The target is the mycothiol-dependent maleylpyruvate isomerase metal-binding domain-containing protein from Actinomycetes.

Target sequence: MSTAIDPRPLYRDALAWVDLLFARVRPEQMTDPTPCPDFDVRALLGHLVATVDRGRVIGDGGDPLSIPEFLTGVPDDAWRAELERAQAHYRKVWSDDDLLDRPVVAPWGTVPGRAAVLSNLNEALVHGWDLSAATGLPAEPDTALVEAAFAVARRTIPAAGRGGRVPFGTVVESAPDASPLERLANWSGRNTAAWRR

Starting minibinder sequence: MKNYFIYYVYLIKEVVDVDDDLDEDDLNDDEQVILNFLENPDSYDELEEKFMKVQKATEEIYEAIVKAAKVYKKIKKEQ

Predicted complex (target, then binder):
């Protein structure tokens, strides 16, 4: 039995926070820019749902590239329902405890299932910040959740080599008053100060 | 497609447990290259030559990373 943490409750709680953001995005914001230069708000919502669907497919042993980078064709009032659909399928697949230590095939490599969930967790929190920044919604996920995810991110995403062999943006120095979520986003290369209201 | 190989090496290391029955002498040449990288991340040239030009990880590469990471954790446990 592995002594590593079970990341599934952390990912569940991250997605619960993302759901609260989804509930509050206004229709007039859908074409606004986000900190992700390739995504407006609508595309970012579709990307967040797609990451959950890709995580489910990875656990199913399917081809994660069968899921597009972001979902399209969703009515603007249906994004919360799409997130719930994706979460329900994900939870059913990942309820199998054995998946956590079994090899699973992500599009870019084979990892233990536990590692795939940790990668999903980081993605959810950083993109949750992107969405909060773009919409002006409060970025207040549970502090313990974010600190646990950031501890993992510091161990798994090296500070050196950014943009090349470590394909994350250059680490941004956190402001002295940065929240835990802002510090996590800064580690992934986000300039959170530029997006403060 | 961006190359996430180093991220996967570190993700695998994060989640594997030490194996007290493994020693560095049990590693083959490829596994030793991964261990050398884990011990000295600034010297990644050998890792890049052997692994990072590969388009995707295979089951053999996955197993090599797991084994090297377990030995690394044993070394760190004993320090």
């Amino acid at each position: 039995m592995s002594t590593a943490i079970d990341p599934r409750p952390l990912y569940r709680d991250a997605l619960a926070w993302v759901d609260l953001l989804f509930a509050r995005v206004r229709p007039e914001q859908m074409t606004d820019p986000t900190p992700c230069p390739d995504f407006d708000v609508r595309a970012l919502l579709g990307h967040l749902v797609a990451t959950v669907d890709r995580g489910r497919v990875i656990g199913d042993g399917g081809d994660p590239l069968s899921i597009p980078e972001f979902l399209t064709g969703v009515p603007d009032d249906a994004w919360r329902a799409e997130l719930e659909r994706a979460q329900a399928h994900y939870r059913k697949v990942w309820s199998d405890d054995d998946l956590l230590d079994r090899p699973v095939v992500a599009p870019w490599g084979t990892v233990p299932g536990r590692a795939a969930v940790l990668s999903n967790l980081n993605e959810a929190l950083v993109h949750g910040w992107d969405l909060s920044a773009a919409t002006g919604l409060p970025a207040e996920p549970d502090t313990a959740l974010v600190e646990a995810a950031f501890a993992v991110a510091r161990r798994t995403i090296p500070a050196a080599g950014r943009g090349g062999r470590v394909p994350f943006g250059t680490v941004v120095e956190s402001a002295p008053d940065a929240s835990p979520l802002e510090r996590l986003a800064n580690w992934s290369g986000r300039n959170t100060a530029a997006w403060r209201r | 497609m961006k190359n996430y190989f180093i991220y996967y090496v570190y993700l695998i290391k994060e989640v594997v447990d030490v194996d007290d029955d493994l020693d560095e002498d049990d590693l083959n040449d490829d596994e030793q290259v991964i261990l050398n990288f884990l011990e000295n991340p600034d010297s990644y040239d050998e890792l890049e030559e052997k692994f990072m030009k590969v388009q995707k990880a295979t089951e053999e590469i996955y197993e090599a990373i797991v084994k090297a990471a377990k030995v690394y954790k044993k070394i760190k446990k004993e320090q």

All structures and binding effects described here are computed, and would need experiments to confirm them.

With Lys2Glu/Asn3Val/Tyr44Glu, the binder's predicted association with the target deteriorates sharply. In the parent, the best design so far, Lys2 and Asn3 in helix 1 lie by target Pro167, while Tyr44 in helix 3 packs and hydrogen-bonds with target Arg165. Glutamate might seem a natural partner for arginine, but it lacks tyrosine's broad ring. The candidate has no reliable bound structure, and no single mutation can be blamed.

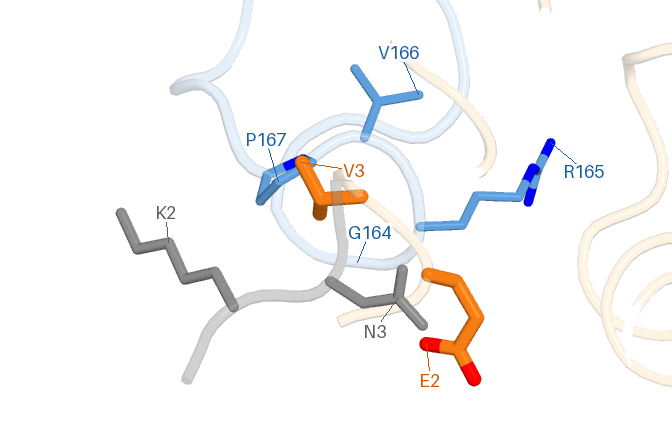
Lys2Glu/Asn3Val is laid onto the parent's pose near target Gly164, Arg165, Val166 and Pro167, with old side chains gray, new ones orange and target residues blue. Only one of the repeated predictions is pictured each time, with dashes for its possible hydrogen bonds; some don't hold up in repeat predictions, and the text doesn't count them.

The next candidate is Met1Val/Ile12Leu/Tyr62Phe, and its modelled binding is far weaker than the parent's. Binder Met1 has no steady contact, but Ile12 in helix 1 and Tyr62 in helix 4 converge on target Val111 and Pro112, with the tyrosine also covering target Pro103 and Thr110. Moving a branch point and removing a hydroxyl look conservative, yet the candidate cannot be placed with confidence. This patch of strand may be sensitive to exact shape.

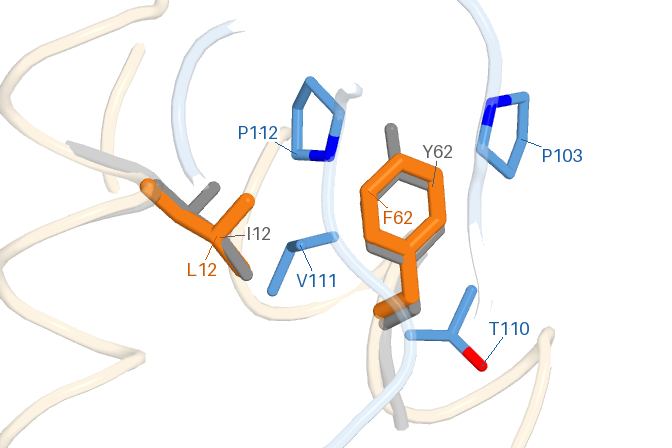
Tyr62Phe and Ile12Leu are shown with target Pro103, Thr110, Val111 and Pro112.

Relative to the parent, Tyr7Asn/Tyr8Leu/Asp17Thr greatly weakens the computed association. Binder Tyr7 normally rests against target Thr156, Ile157 and Phe168, and binder Tyr8 against target Trp108, Gly109 and Val111. In the loop after helix 1, the binder's Asp17 hydrogen-bonds to target Thr3. No convincing complex emerges, plausibly because removing neighbouring rings strips much of the helix's packing surface, though the loop mutation may contribute.

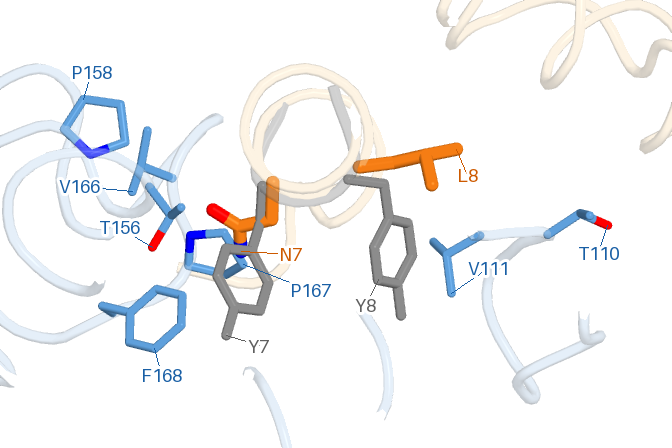
Tyr8Leu and Tyr7Asn are laid onto the parent's pose near target Thr110, Val111, Thr156 and Phe168.

The Asn3Glu candidate's predicted grip on the target is looser than before. Binder Asn3 only grazes target Arg165 and Pro167, and the glutamate likewise just brushes target Gly164, Arg165 and Val166, forming no salt bridge. Binder Thr58 gains packing against target Thr110, but binder Lys2 and Ile12 lose target Pro167 and Pro112, respectively. The new charge apparently earns too little to offset those losses.

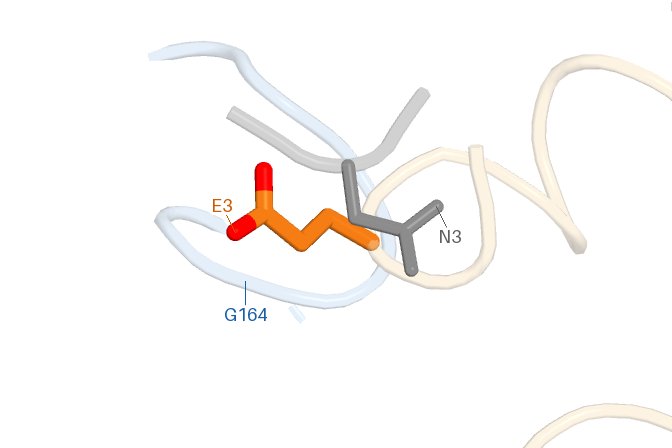
Asn3Glu is shown beside target Gly164.

Val15Asp/Met52Asp/Tyr62Leu is classed by prediction as strongly affinity-reducing. In the parent, Val15 nestles among target Pro112, Arg114 and Ala115, binder Met52 leans on target Arg165, and binder Tyr62 covers the strand patch. Both aspartates replace residues near arginines, yet no dependable binding mode is found. One possible cause is the cost of pulling water away from a carboxylate at a site where a nonpolar side chain had packed.

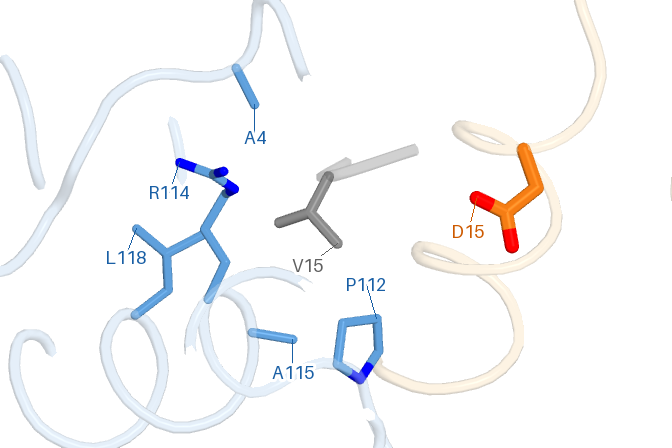
Val15Asp is laid onto the parent's pose among target Ala4, Pro112, Arg114, Ala115 and Leu118.

With Phe51Val, the modelled association improves. Neither side chain at this position in binder helix 3 makes steady contact with the target, and binder Ile6 and Met52 actually lose their packing against target Arg165. The contacts therefore do not explain the gain, although a smaller residue might let the binder's helices settle differently. Phe51Val is carried forward in the new parent.

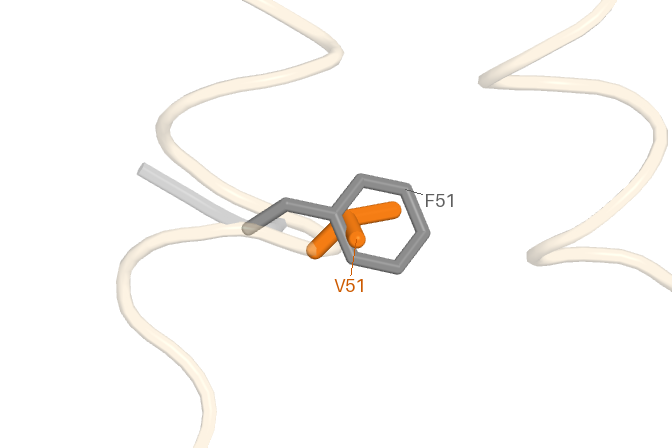
Phe51Val is shown with no target residue close enough to be drawn.

For Asn3Ile/Ile12Val/Tyr62Asn, computed binding is much weaker than that of the new parent. Binder Asn3 has little contact to lose, whereas Ile12 and Tyr62 both press on target Val111 and Pro112. Valine shortens one side chain, and asparagine replaces the other's ring with a small polar amide. Poorer coverage of this nonpolar surface is a reasonable guess, but the candidate's placement is too uncertain to check it.

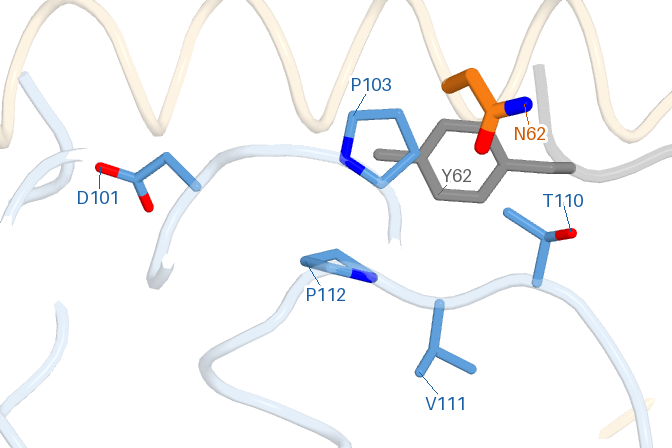
Tyr62Asn is laid onto the parent's pose near target Asp101, Pro103, Thr110, Val111 and Pro112.

Compared with the parent, Tyr44Ile sharply weakens the predicted association. Isoleucine still lies against target Arg165, as the tyrosine did, and binder Asp45 and Glu48 even gain salt bridges to that arginine. More contacts need not mean a better interface. Salt bridges compete with water, and a flat aromatic ring may suit arginine's planar guanidinium group better than a branched aliphatic chain does.

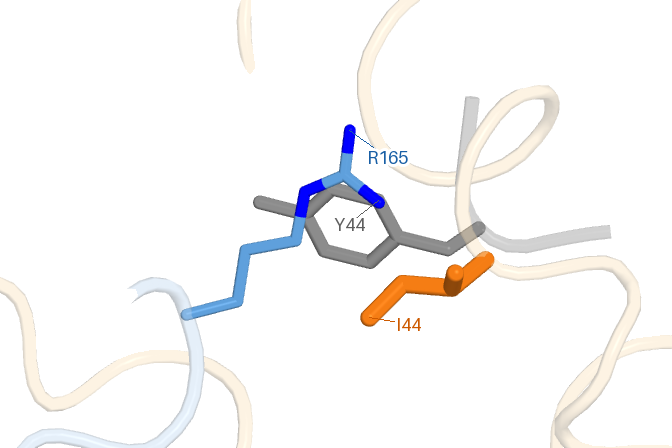
Tyr44Ile is shown with target Arg165.

The Tyr44Lys candidate's hold on the target is expected to be far looser than the parent's. A flexible, positively charged chain replaces the ring that met target Arg165, and no trustworthy bound arrangement remains. Repulsion between like charges may compound the loss of aromatic packing.

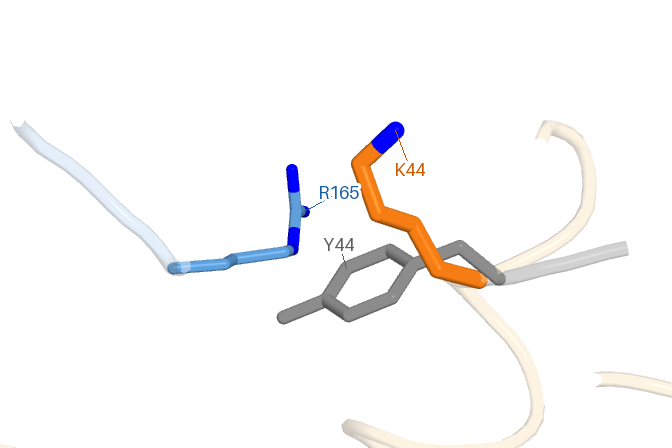
Tyr44Lys is shown with target Arg165.

The prediction for Tyr10Arg classes it as strongly affinity-reducing. In binder helix 1, the arginine keeps the tyrosine's contacts with target Thr156 and Pro158 and adds a hydrogen bond to the backbone of target Arg155. Binder Ile6 gains target Pro158, while binder Glu14 loses target Val152. These modest shifts do not readily explain so large a decline, though in this parent the ring may offer a better fit.

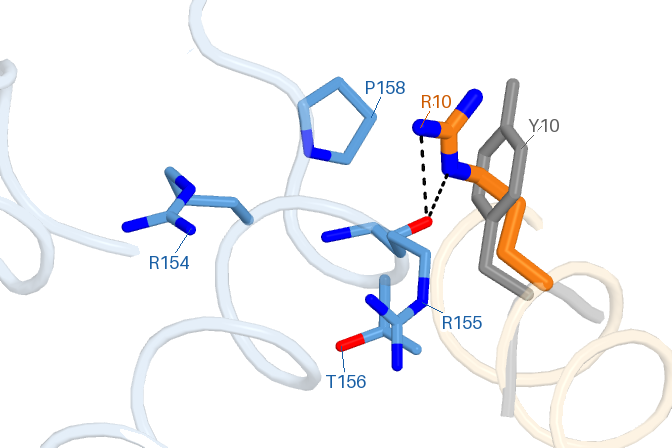
Tyr10Arg is shown with target Arg154, Arg155, Thr156 and Pro158.

With Tyr7Arg/Tyr10Gly/Glu14Ala, the computed association deteriorates severely. All of the original side chains gather around target Thr156. Binder Tyr7 also reaches target Ser119, Ile157 and Phe168, and binder Glu14 forms a salt bridge with target Arg155. The mutations remove the rings and the carboxylate, and glycine tends to destabilize helices. Any of these could explain why the candidate finds no clear position on the target.

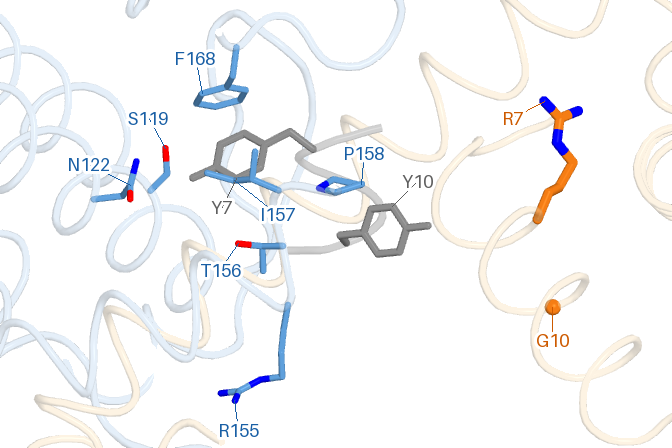
Tyr7Arg/Tyr10Gly is laid onto the parent's pose near target Ser119, Thr156, Ile157, Pro158 and Phe168.

Next comes Tyr44Gln, whose modelled binding is far weaker than the parent's. Glutamine scarcely reaches target Arg165, where tyrosine packed. Binder Ile6 and Glu48 pick up contacts with that arginine, the latter a salt bridge, while binder Lys2 and Tyr4 lose target Pro167 and Phe168, respectively. Aliphatic, cationic and neutral polar replacements have now each fared poorly alone, suggesting that tyrosine's size or aromatic shape matters here.

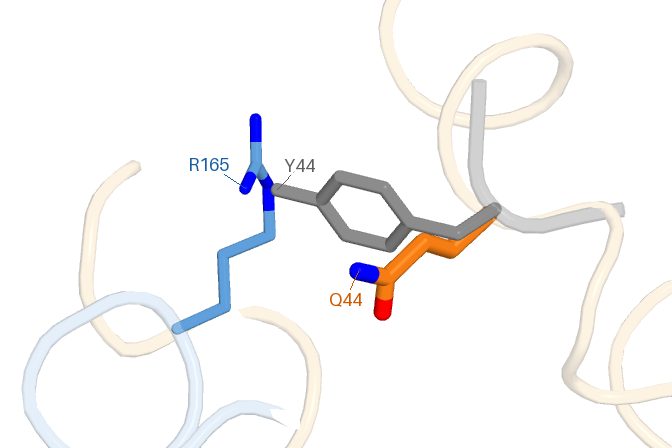
Tyr44Gln is shown with target Arg165.

Relative to the parent, Asn3Ser/Tyr44Trp/Tyr62Arg greatly reduces the predicted association. Tryptophan keeps a ring at the binder position facing target Arg165, but arginine brings a charge to the one covering target Pro103, Val111 and Pro112, a nonpolar group. With simultaneous mutations and no credible structure for the complex, this candidate cannot show whether tryptophan alone would be tolerated.

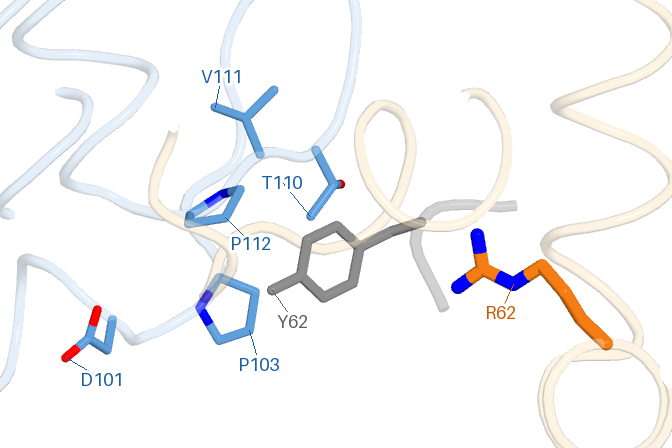
Tyr62Arg is laid onto the parent's pose near target Asp101, Pro103, Thr110, Val111 and Pro112.

The Asn3Glu/Tyr8Gln/Tyr10Arg candidate's computed grip is tighter than before. Binder Glu3 now packs against target Gly161 and Val166, where asparagine made only glancing contact with the loop. Binder Gln8 gives up the tyrosine's contacts with target Trp108 and Val111, keeps target Gly109, and hydrogen-bonds to the backbone of target Thr110 instead of Trp108. Binder Arg10 retains target Thr156 but not Pro158.

Nearby, binder Tyr4, Ile6 and Tyr7 gain target Pro107, Pro158 and Trp108, respectively, while binder Lys2, Tyr4 and Ile12 lose target Pro167, Phe168 and Pro112. Asn3Glu and Tyr10Arg were each unfavorable alone, so helix 1 may be settling into a different fit that accommodates them. Tyr8Gln has not been tested separately and cannot take sole credit. All three mutations join Phe51Val in the new parent.

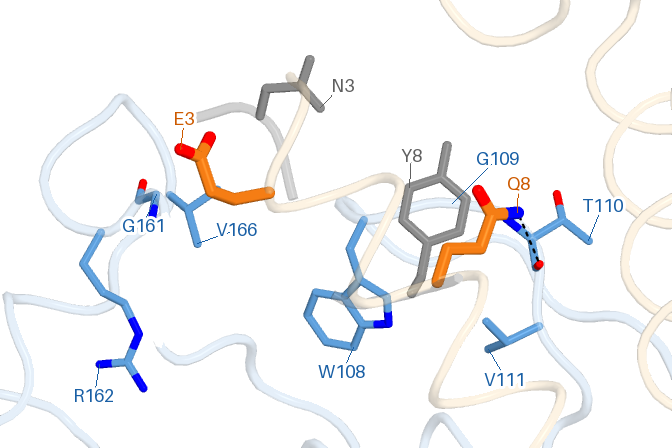
Tyr8Gln and Asn3Glu are shown with target Trp108, Gly109, Thr110, Gly161 and Val166.

Val33Leu falls in the affinity-reducing class, according to the prediction. This position in binder helix 2 has no lasting target contact with either side chain, and the only contact gained is between binder Glu3 and target Pro158. That does not account for the decline, which might reflect packing within the binder. The parent keeps Val33.

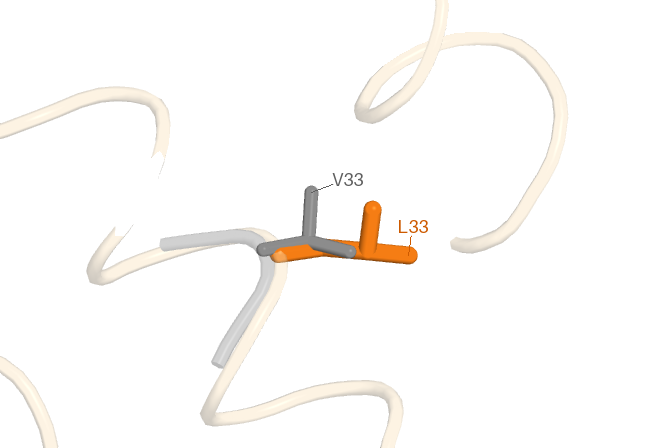
Val33Leu is shown with no target residue near enough to be drawn.

With Gln8Leu/Ile12Gln/Thr58Gln, the modelled association deteriorates greatly. Leucine's side chain cannot reproduce binder Gln8's hydrogen bond to the backbone of target Thr110, and glutamine puts a polar group where binder Ile12 met target Val111. Binder Thr58, in helix 4, only skims target Thr110 in the parent. Swapping polar and nonpolar character along the strand may spoil the match, but there is no reliable pose to confirm this, and the parent stands.

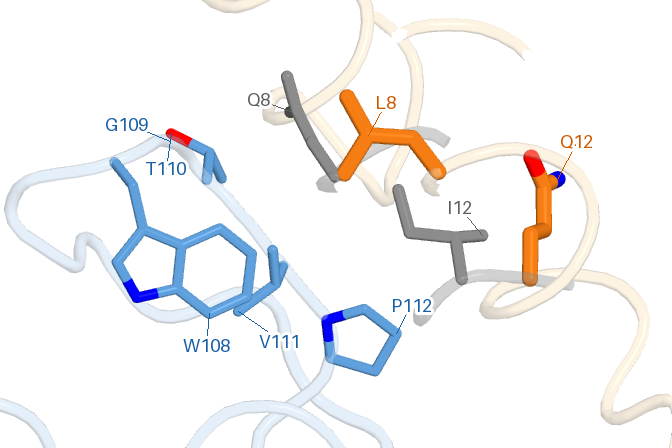
Gln8Leu/Ile12Gln is shown with target Trp108, Gly109, Thr110, Val111 and Pro112.

The best design overall carries Asn3Glu/Tyr8Gln/Tyr10Arg/Phe51Val and is predicted to bind better than the starting design, with a confidently modelled interface.

Final sequence: MKEYFIYQVRLIKEVVDVDDDLDEDDLNDDEQVILNFLENPDSYDELEEKVMKVQKATEEIYEAIVKAAKVYKKIKKEQ

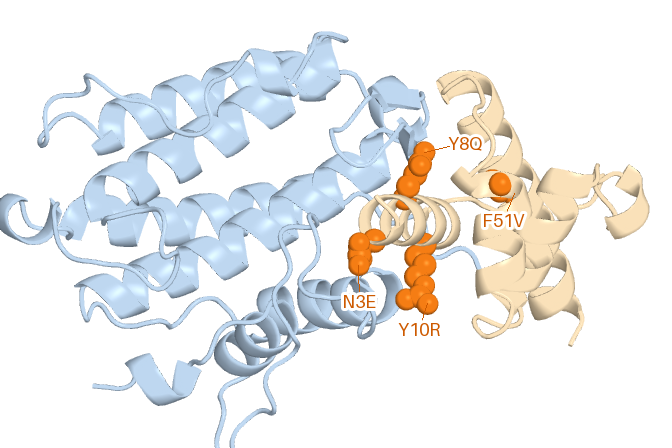
The whole final complex is shown with the target pale blue, the binder pale orange and side chains that differ from the start as orange spheres.

The predictions favor a binder whose helix 1 presents aromatic and aliphatic side chains to the target. The rings of binder Tyr4 and Tyr7 meet target Trp108, with Tyr7 also reaching target Ile157 and Phe168 and hydrogen-bonding to target Ser119. Binder Leu11, Ile12 and Val15 supply nonpolar packing around target Val111, Pro112 and Ala115. Polar side chains fit where they have a partner: binder Gln8 with the backbone of target Thr110, binder Glu14 with target Arg155, and binder Asp17 with target Ser2. The binder's Glu3, Gln8 and Arg10 are supported only as a set.

Beyond that helix, the predictions favor valine at binder position 51 and keeping binder Tyr62 over the target's strand patch, although Tyr62 was only ever changed alongside other residues. They also favor retaining binder Tyr44, even though it is not among the final design's steady contacts. They argue against stripping several rings at once, putting polar or charged groups at nonpolar packing sites, and assuming that a carboxylate will help simply because a target arginine is near.